# Side chains at the interface of a minibinder and AAED1

The target was the thioredoxin-like protein AAED1 from Fusarium, and the sequence used may represent one domain of it.

Target sequence: MASACELSQEDDPLGPSNDTPPSIEELKAVEDIPVLDDKGVGRPFKSLYSGPESSGRVLVVFARHFLCGSCSKYTKFLSEEASPEKIAPSNTSIVIIGSGVPEVIKMYIEKTGCKHPVYVEPTGKLFEGLGMITTSVEGPAKDYASESTTYYFFQSLFNLIRGLLAGYPVTKVGKANQQGGEFMFEGGEEARMVTWCHRMRGSRDHTPTEKILKVIFPEN

The starting design, a 63-residue minibinder: GPLSQEQKEAVEYMEEMLRMKKQFFEDKIAASEDEEEKERLREEFRGFRDFFYDNVIPAIENA

Structure prediction before any mutation:
């Protein structure tokens, strides 16, 4: 049987993704947009990849919405196979950003077991300013999300029902058609910049696990 | 009983997810050159949509 990566490439109707890193000007346009932690406390987006708490490389992963079953599997993969302990020797950290309200961050962490910091940007301006799109397109299977689209639809439903029963604002998790991406921030002596990125063309379109691990561990 | 505002919004949210599923089937149909495959895909989506309104919507309304 062909691998999930091989099947995804062969069945990929989406064409090439827009993987051009944002320019310095595009980054300056978004760097002060607040991102919120689970307490609702804001900080400028640039604080995640610059300043005294930031060193080395920061992979910023934008999730679609916090009910998304396939997105949850990607976050779980990052927490297990690229945990903070595993990526620290590569001078790398990971940050997850969603587009919902802060009140659903805890729900997402509980669901995924996420070990990386999670923030949200509820206006969507950060997503838009970095070139991430809105679309209802669903992508073909990927290695991290190899089940049918029907399977992930029902995962989203179960996530919604469980969150509703637990008292979370399950509809404030981000637009269902918001797409995400992955952006690697690295610093030179001048300014931090994005050296590699991927923007999702539809659901299930995060960078495949083998490829993102090569980005995180370039010498492996 | 009457639906809470959050249940009404949850129904709307899941209907947007159904629209995404519909788009997935439409894309697969458009990519196919096999009329028999196209019709199987149409039947599959119709079955999913019927299941959605018969089961998914009531599951939210009873939560």
């Amino acid at each position: 049987m062909a691998s999930a990566c091989e099947l995804s490439q062969e069945d990929d109707p989406l064409g090439p993704s827009n993987d051009t890193p944002p320019s310095i000007e595009e980054l300056k346009a978004v760097e002060d947009i607040p991102v919120l932690d689970d307490k609702g406390v804001g900080r400028p987006f640039k604080s995640l990849y610059s300043g005294p708490e930031s060193s080395g490389r920061v992979l910023v992963v934008f999730a679609r919405h916090f009910l998304c079953g396939s997105c949850s599997k990607y976050t779980k993969f990052l927490s297990e196979e690229a945990s903070p302990e595993k990526i620290a020797p590569s001078n790398t950290s990971i940050v997850i950003i969603g587009s919902g309200v802060p009140e659903v961050i805890k729900m997402y962490i509980e669901k995924t077991g996420c070990k990386h910091p999670v923030y949200v940007e509820p206006t969507g301006k950060l997503f838009e300013g970095l070139g991430m799109i809105t679309t209802s397109v669903e992508g073909p299977a990927k290695d991290y999300a190899s089940e049918s689209t029907t399977y992930y639809f029902f995962q989203s439903l179960f996530n919604l029902i469980r969150g509703l029963l637990a008292g979370y604002p399950v509809t404030k998790v981000g637009k269902a058609n918001q797409q995400g991406g992955e952006f690697m921030f690295e610093g030179g002596e001048e300014a931090r910049m994005v050296t590699w990125c991927h923007r999702m063309r539809g659901s299930r379109d995060h960078t495949p696990t083998e490829k993102i691990l090569k980005v995180i561990f370039p010498e492996n | 009983g009457p639906l809470s505002q959050e249940q009404k919004e949850a129904v709307e949210y899941m209907e947007e997810m159904l629209r995404m599923k519909k788009q997935f089937f439409e894309d697969k149909i458009a990519a196919s050159e096999d009329e028999e495959e196209k019709e199987r895909l149409r039947e599959e989506f119709r079955g999913f949509r019927d299941f959605f309104y018969d089961n998914v919507i009531p599951a939210i309304e009873n939560a």

The site on the target had two parts: a largely hydrophobic helical stretch from T149 to L165, and neighbouring loops that included H65, L67, S136 to E138 and V170 to N177. The binder's first helix lay against both parts, while its second ran along the helical stretch. All structures and binding changes described here were predicted by a computational model, not measured.

## 1. Y13→Q

Binder Y13, in the first helix, rested against target L67, T171, V173 and A176, and hydrogen-bonded to H65 and the backbone of G174. With glutamine in its place, engagement with the target was predicted to be impaired.

The variant could not be placed reliably on the target, so its contacts were unknown. Plausibly, a polar amide suited this partly hydrophobic niche poorly. The starting design was retained.

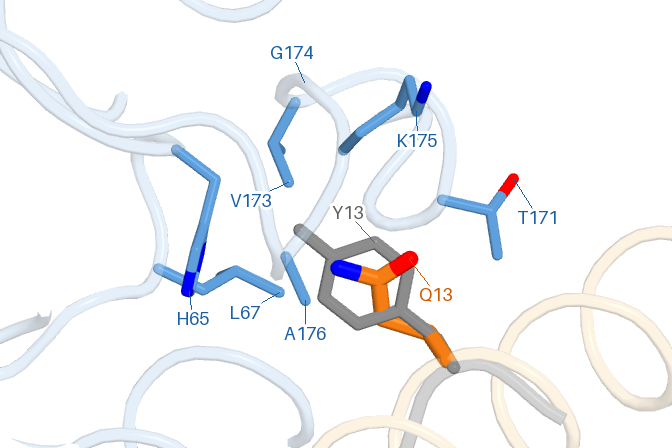
Binder Y13→Q, with the old side chain in gray, the new one in orange and target residues, including H65, L67, T171 and G174, in blue. Each close-up shows one of several predicted models, with close polar atoms joined by dashes; the description keeps to bonds found in a majority of the models.

## 2. E16→Y

Binder E16, a turn further along, only grazed target A176. With E16→Y, predicted binding held steady against the starting design.

The tyrosine lay against target A176 and hydrogen-bonded to N177. Elsewhere, binder A63 reached target L164, while binder M17 lost target S156. The added contacts apparently brought little net benefit, and the mutation was not kept.

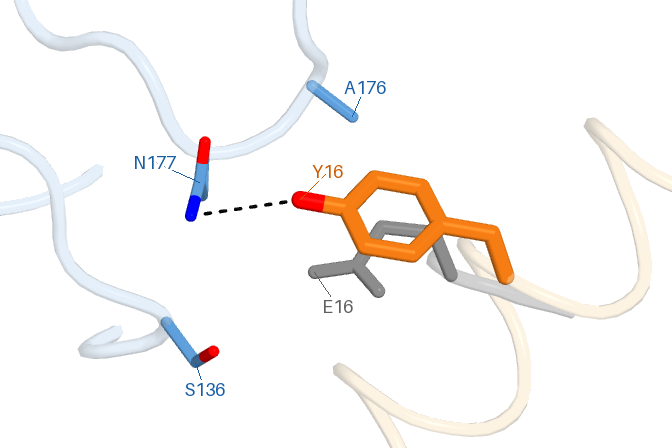
Binder E16→Y beside target S136, A176 and N177.

## 3. A10→R + Y13→A

In the first helix, binder A10 sat against target L160, while Y13 occupied its niche among the target's loops. The computed verdict on A10→R + Y13→A was detrimental, and the pair was dropped.

No dependable bound arrangement emerged. Alanine may have left the niche empty, or arginine may have brought too much bulk and charge beside a leucine, but the effects could not be separated.

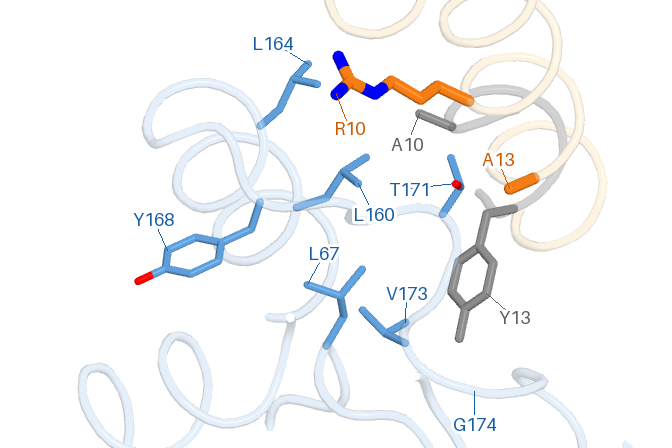
Binder A10→R + Y13→A with target L67, L160, L164, T171 and V173.

## 4. E6→I + K21→W

Binder E6, early in the first helix, brushed target L164, Y168, P169 and T171. Binder K21 hydrogen-bonded to target T149 and T150. Predicted binding after E6→I + K21→W was reduced, so the starting design stayed.

The modelled complex was too uncertain to interpret. A rigid indole might have fitted poorly where a flexible lysine had reached the threonine hydroxyls, although the isoleucine could also have contributed.

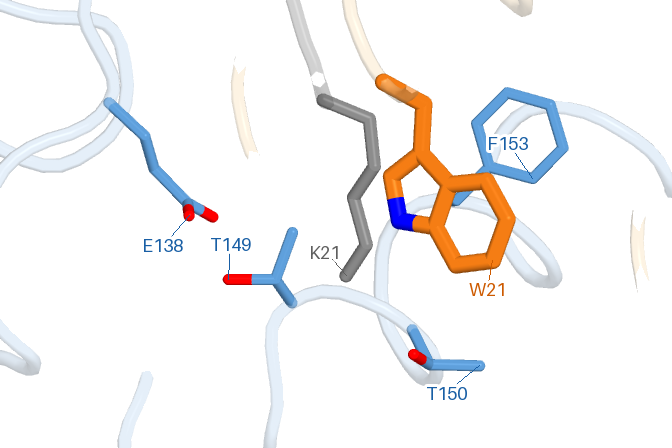
Binder K21→W with target E138, T149, T150 and F153.

## 5. Q23→Y

Binder Q23, in the first helix, had no lasting contact with the target. When the binder took on Q23→Y, its engagement was expected to be preserved.

The new ring reached target S136, but leaning on a small polar residue probably buried little hydrophobic surface. The mutation was not carried forward.

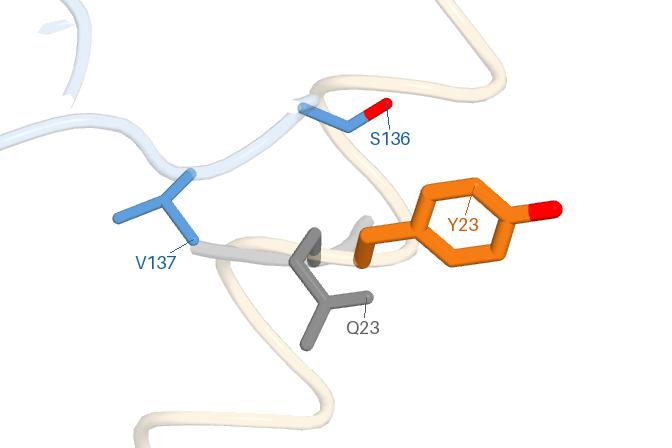
Binder Q23→Y near target S136 and V137.

## 6. M14→A + F51→Y

Binder M14, in the first helix, pressed against target F153, L157 and L160, and binder F51, in the second, met target F154. With M14→A + F51→Y, predicted binding improved greatly, making this the best design so far.

Binder A14 only skimmed target L157 and L160, and Y51 kept the contact with target F154. Their neighbours changed partners: binder Y13 gained target L160, and binder M17 and F52 gained target L157. Contacts lapsed between binder A10, M17 and I60 and target L160, S156 and L157, respectively.

Removing the methionine may have let the helices settle more comfortably against the target, though neither mutation was tested alone.

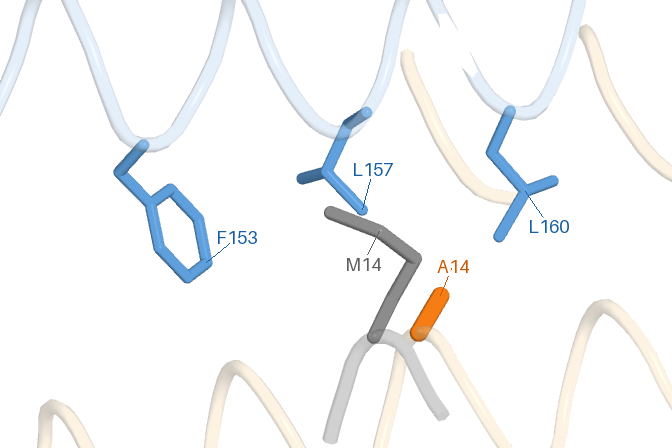
Binder M14→A facing target F153, L157 and L160.

## 7. Y13→F + K21→Q

In the new best design, binder Y13 still hydrogen-bonded to the backbone of target G174. Binder K21 now formed a salt bridge with target E138, hydrogen-bonded to T149 and lay against F153. The model judged Y13→F + K21→Q strongly detrimental, and the pair was discarded.

Binder F13 kept the ring's packing but, lacking a hydroxyl, lost the backbone bond. Binder Q21 hydrogen-bonded to target T149 and T150 but had no charge to pair with E138. Either polar loss could have mattered, and extra packing elsewhere did not compensate.

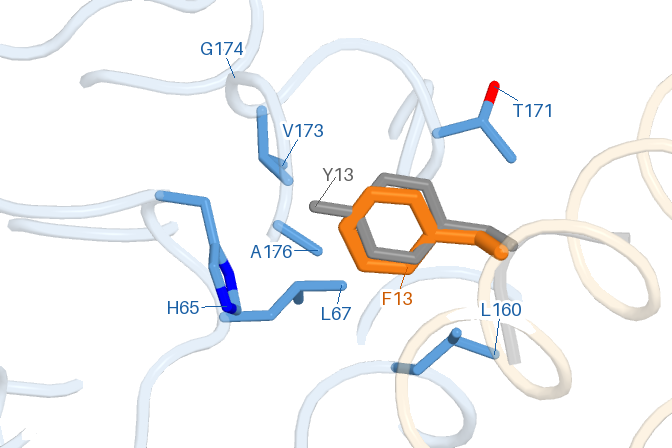
Binder Y13→F among target H65, L67, L160, G174 and A176.

## 8. F24→N

Binder F24, in the first helix, held its ring against target E138. After F24→N, modelled binding improved, and this became the best design so far.

Asparagine touched the same glutamate, so the contacts alone did not explain the gain. A smaller, neutral side chain may have been easier to accommodate beside a carboxylate than a large aromatic ring.

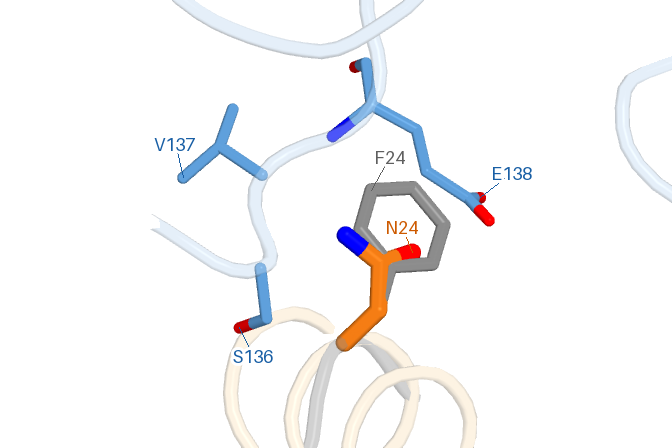
Binder F24→N beside target S136, V137 and E138.

## 9. M20→E + N24→D

Binder M20, in the first helix, lay across target S136, A176 and N177, and the newly adopted N24 touched target E138. Once the binder took on M20→E + N24→D, its engagement was predicted to be severely impaired.

Binder E20 held on to target N177 alone, D24 put a negative charge near target E138, and binder Y13 lost its packing against target A176. Charge repulsion and lost methionine packing were both likely contributors. Neither mutation was kept.

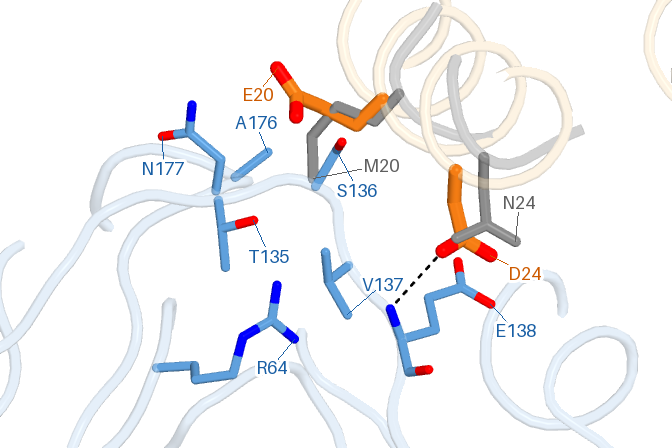
Binder M20→E + N24→D with target S136, E138, A176 and N177.

## 10. Y13→I + L18→Y

Binder Y13 contacted target L67, L160, T171, V173 and A176 as well as the G174 backbone, while L18, on the same helix, just reached target F153. With Y13→I + L18→Y, computed binding stayed level with the best design so far.

Isoleucine retained only target L160 and T171, and binder Y18 remained at the fringe. Elsewhere, binder K28 gained a salt bridge to target E138, and packing shifted around target T150 and F154. Hydrophobic contact from isoleucine, together with these adjustments, may have offset the missing ring. Tyrosine 13 was therefore replaceable in this pairing, which was not adopted.

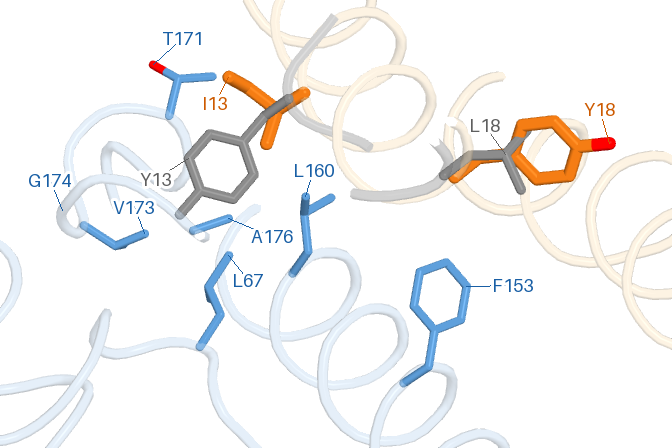
Binder Y13→I + L18→Y with target L67, F153, L160 and T171.

## 11. F48→I

Binder F48, in the second helix, sat against target T150, F153 and F154. The predicted effect of F48→I was beneficial, and the variant became the best design so far.

Isoleucine kept the same partners. Binder Y13 gained a hydrogen bond to the backbone of target A176 and binder M17 regained target S156, while binder F52 lost target F153. The more compact side chain may have fitted the target's aromatic rings better, allowing a small adjustment across the interface.

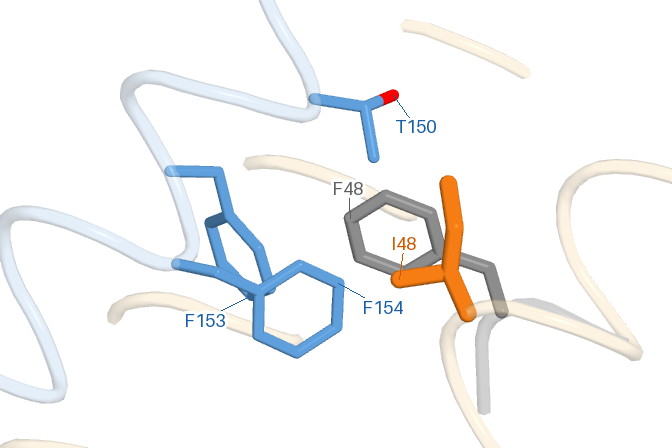
Binder F48→I against target T150, F153 and F154.

## 12. M20→K + K21→A

Binder M20 still spanned target S136, A176 and N177, and binder K21 engaged target E138, T149 and F153. Predicted binding after M20→K + K21→A fell sharply, and the pair was rejected.

Binder K20 made only glancing contact, while A21 touched target F153 without the salt bridge or hydrogen bond. Binder Y13 also lost its hold on target V173 and A176. A lysine one position earlier apparently could not stand in for the original pair, perhaps because adjacent helical side chains point about 100 degrees apart.

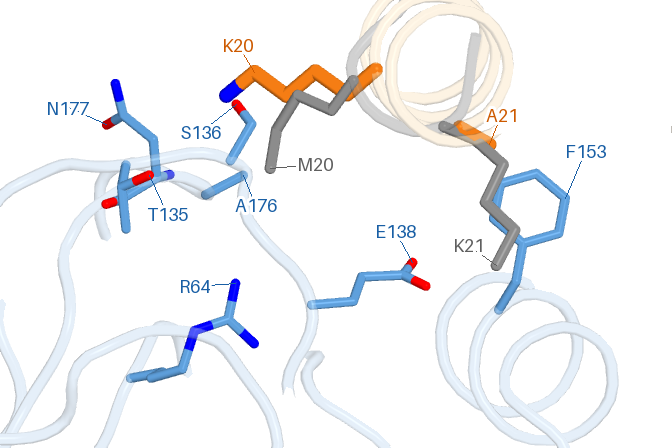
Binder M20→K + K21→A with target S136, E138, F153, A176 and N177.

## 13. A10→Y

By this stage, binder A10 made only faint contact with target L160, L164, V170 and T171. With tyrosine there, engagement was expected to be impaired, so the alanine stayed.

The ring packed against all of these residues and hydrogen-bonded to the backbone of target Y168 and V170. However, binder Y13 lost its bond to target A176, and binder I60 moved from target L160 to L164. The added bulk may have won local contacts at the expense of the overall fit.

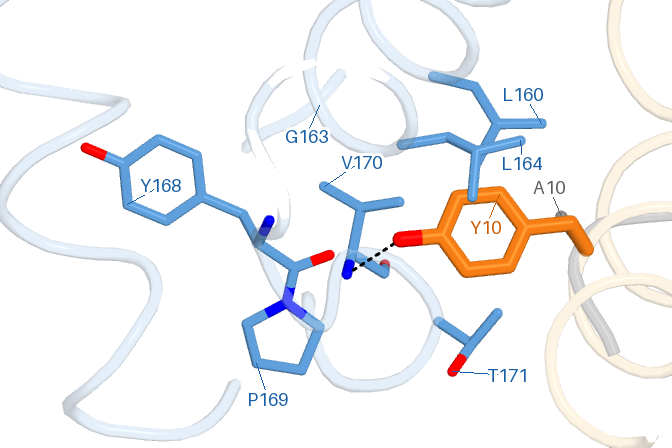
Binder A10→Y among target L160, L164, Y168, V170 and T171.

## 14. N24→I

Binder N24 rested against target E138. With N24→I, predicted binding held steady against the best design so far, which kept its asparagine.

Isoleucine touched the same glutamate, while binder Y51 gained target F158 and binder M17 lost target S156. Since a nonpolar residue did about as well, the earlier gain at position 24 probably owed more to removing the ring than to adding polarity.

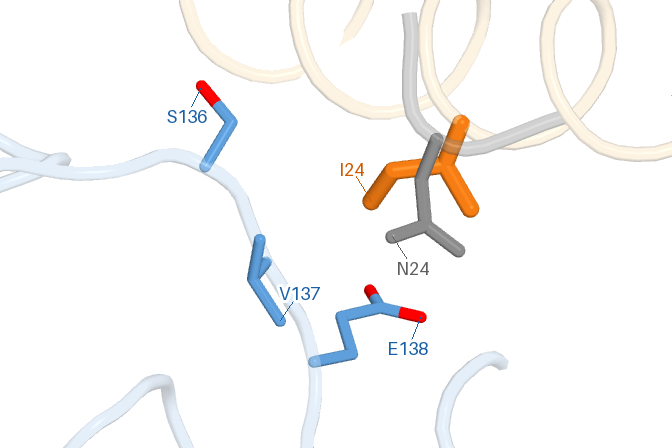
Binder N24→I beside target S136, V137 and E138.

## 15. Y51→L

Binder Y51, in the second helix, leaned on target F154. The model rated Y51→L inconsequential for binding, and the tyrosine was retained.

Leucine preserved that contact, suggesting that hydrophobic packing sufficed without a ring or hydroxyl. This hinted, without proving it, that M14→A had mattered more in variant 6.

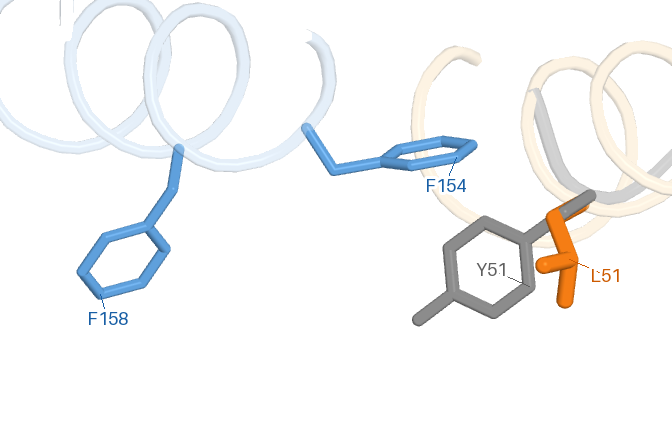
Binder Y51→L near target F154 and F158.

## The best design and what the predictions favored

The best design overall carried M14→A + F24→N + F48→I + F51→Y. Its predicted binding was far better than that of the starting design, and its interface was modelled with confidence.

Final sequence: GPLSQEQKEAVEYAEEMLRMKKQNFEDKIAASEDEEEKERLREEFRGIRDYFYDNVIPAIENA

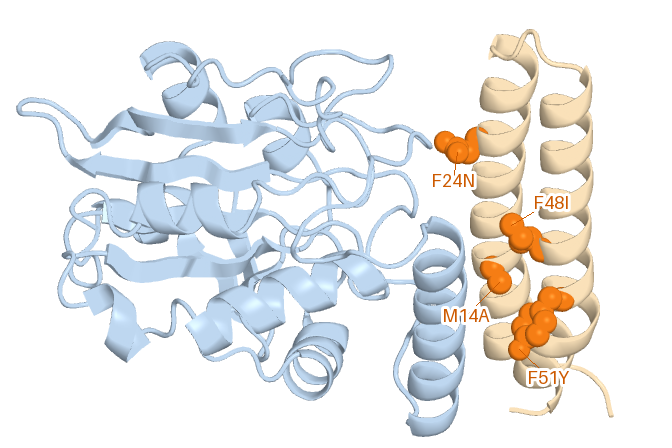
The whole final complex, with the target in pale blue, the binder in pale orange and the side chains that differ from the start as orange spheres.

Against the target's helical stretch, the predictions favored hydrophobic packing without excess bulk. Binder M17, I48, Y51, F52, V56 and I60 covered target F153, F154, L157 and L160. Isoleucine was preferred to phenylalanine at binder position 48, and tyrosine or leucine served at 51. Alanine was favored at 10 and, on less direct evidence, at 14.

Toward the target's loops, the predictions favored binder Y13 for packing and backbone hydrogen bonds, although isoleucine was tolerated alongside L18→Y. They also favored methionine at 20 and a lysine at 21 that paired with target E138, both judged only from double mutations. Position 24 did best with a neutral, medium-sized side chain.

The changes to avoid were glutamine at 13, large residues at 10, phenylalanine at 24, acidic residues together at 20 and 24, and combinations that removed K21. Extra tyrosine contacts at 16 or 23 brought no predicted gain, so how well a side chain fitted appeared to matter more than how much it touched.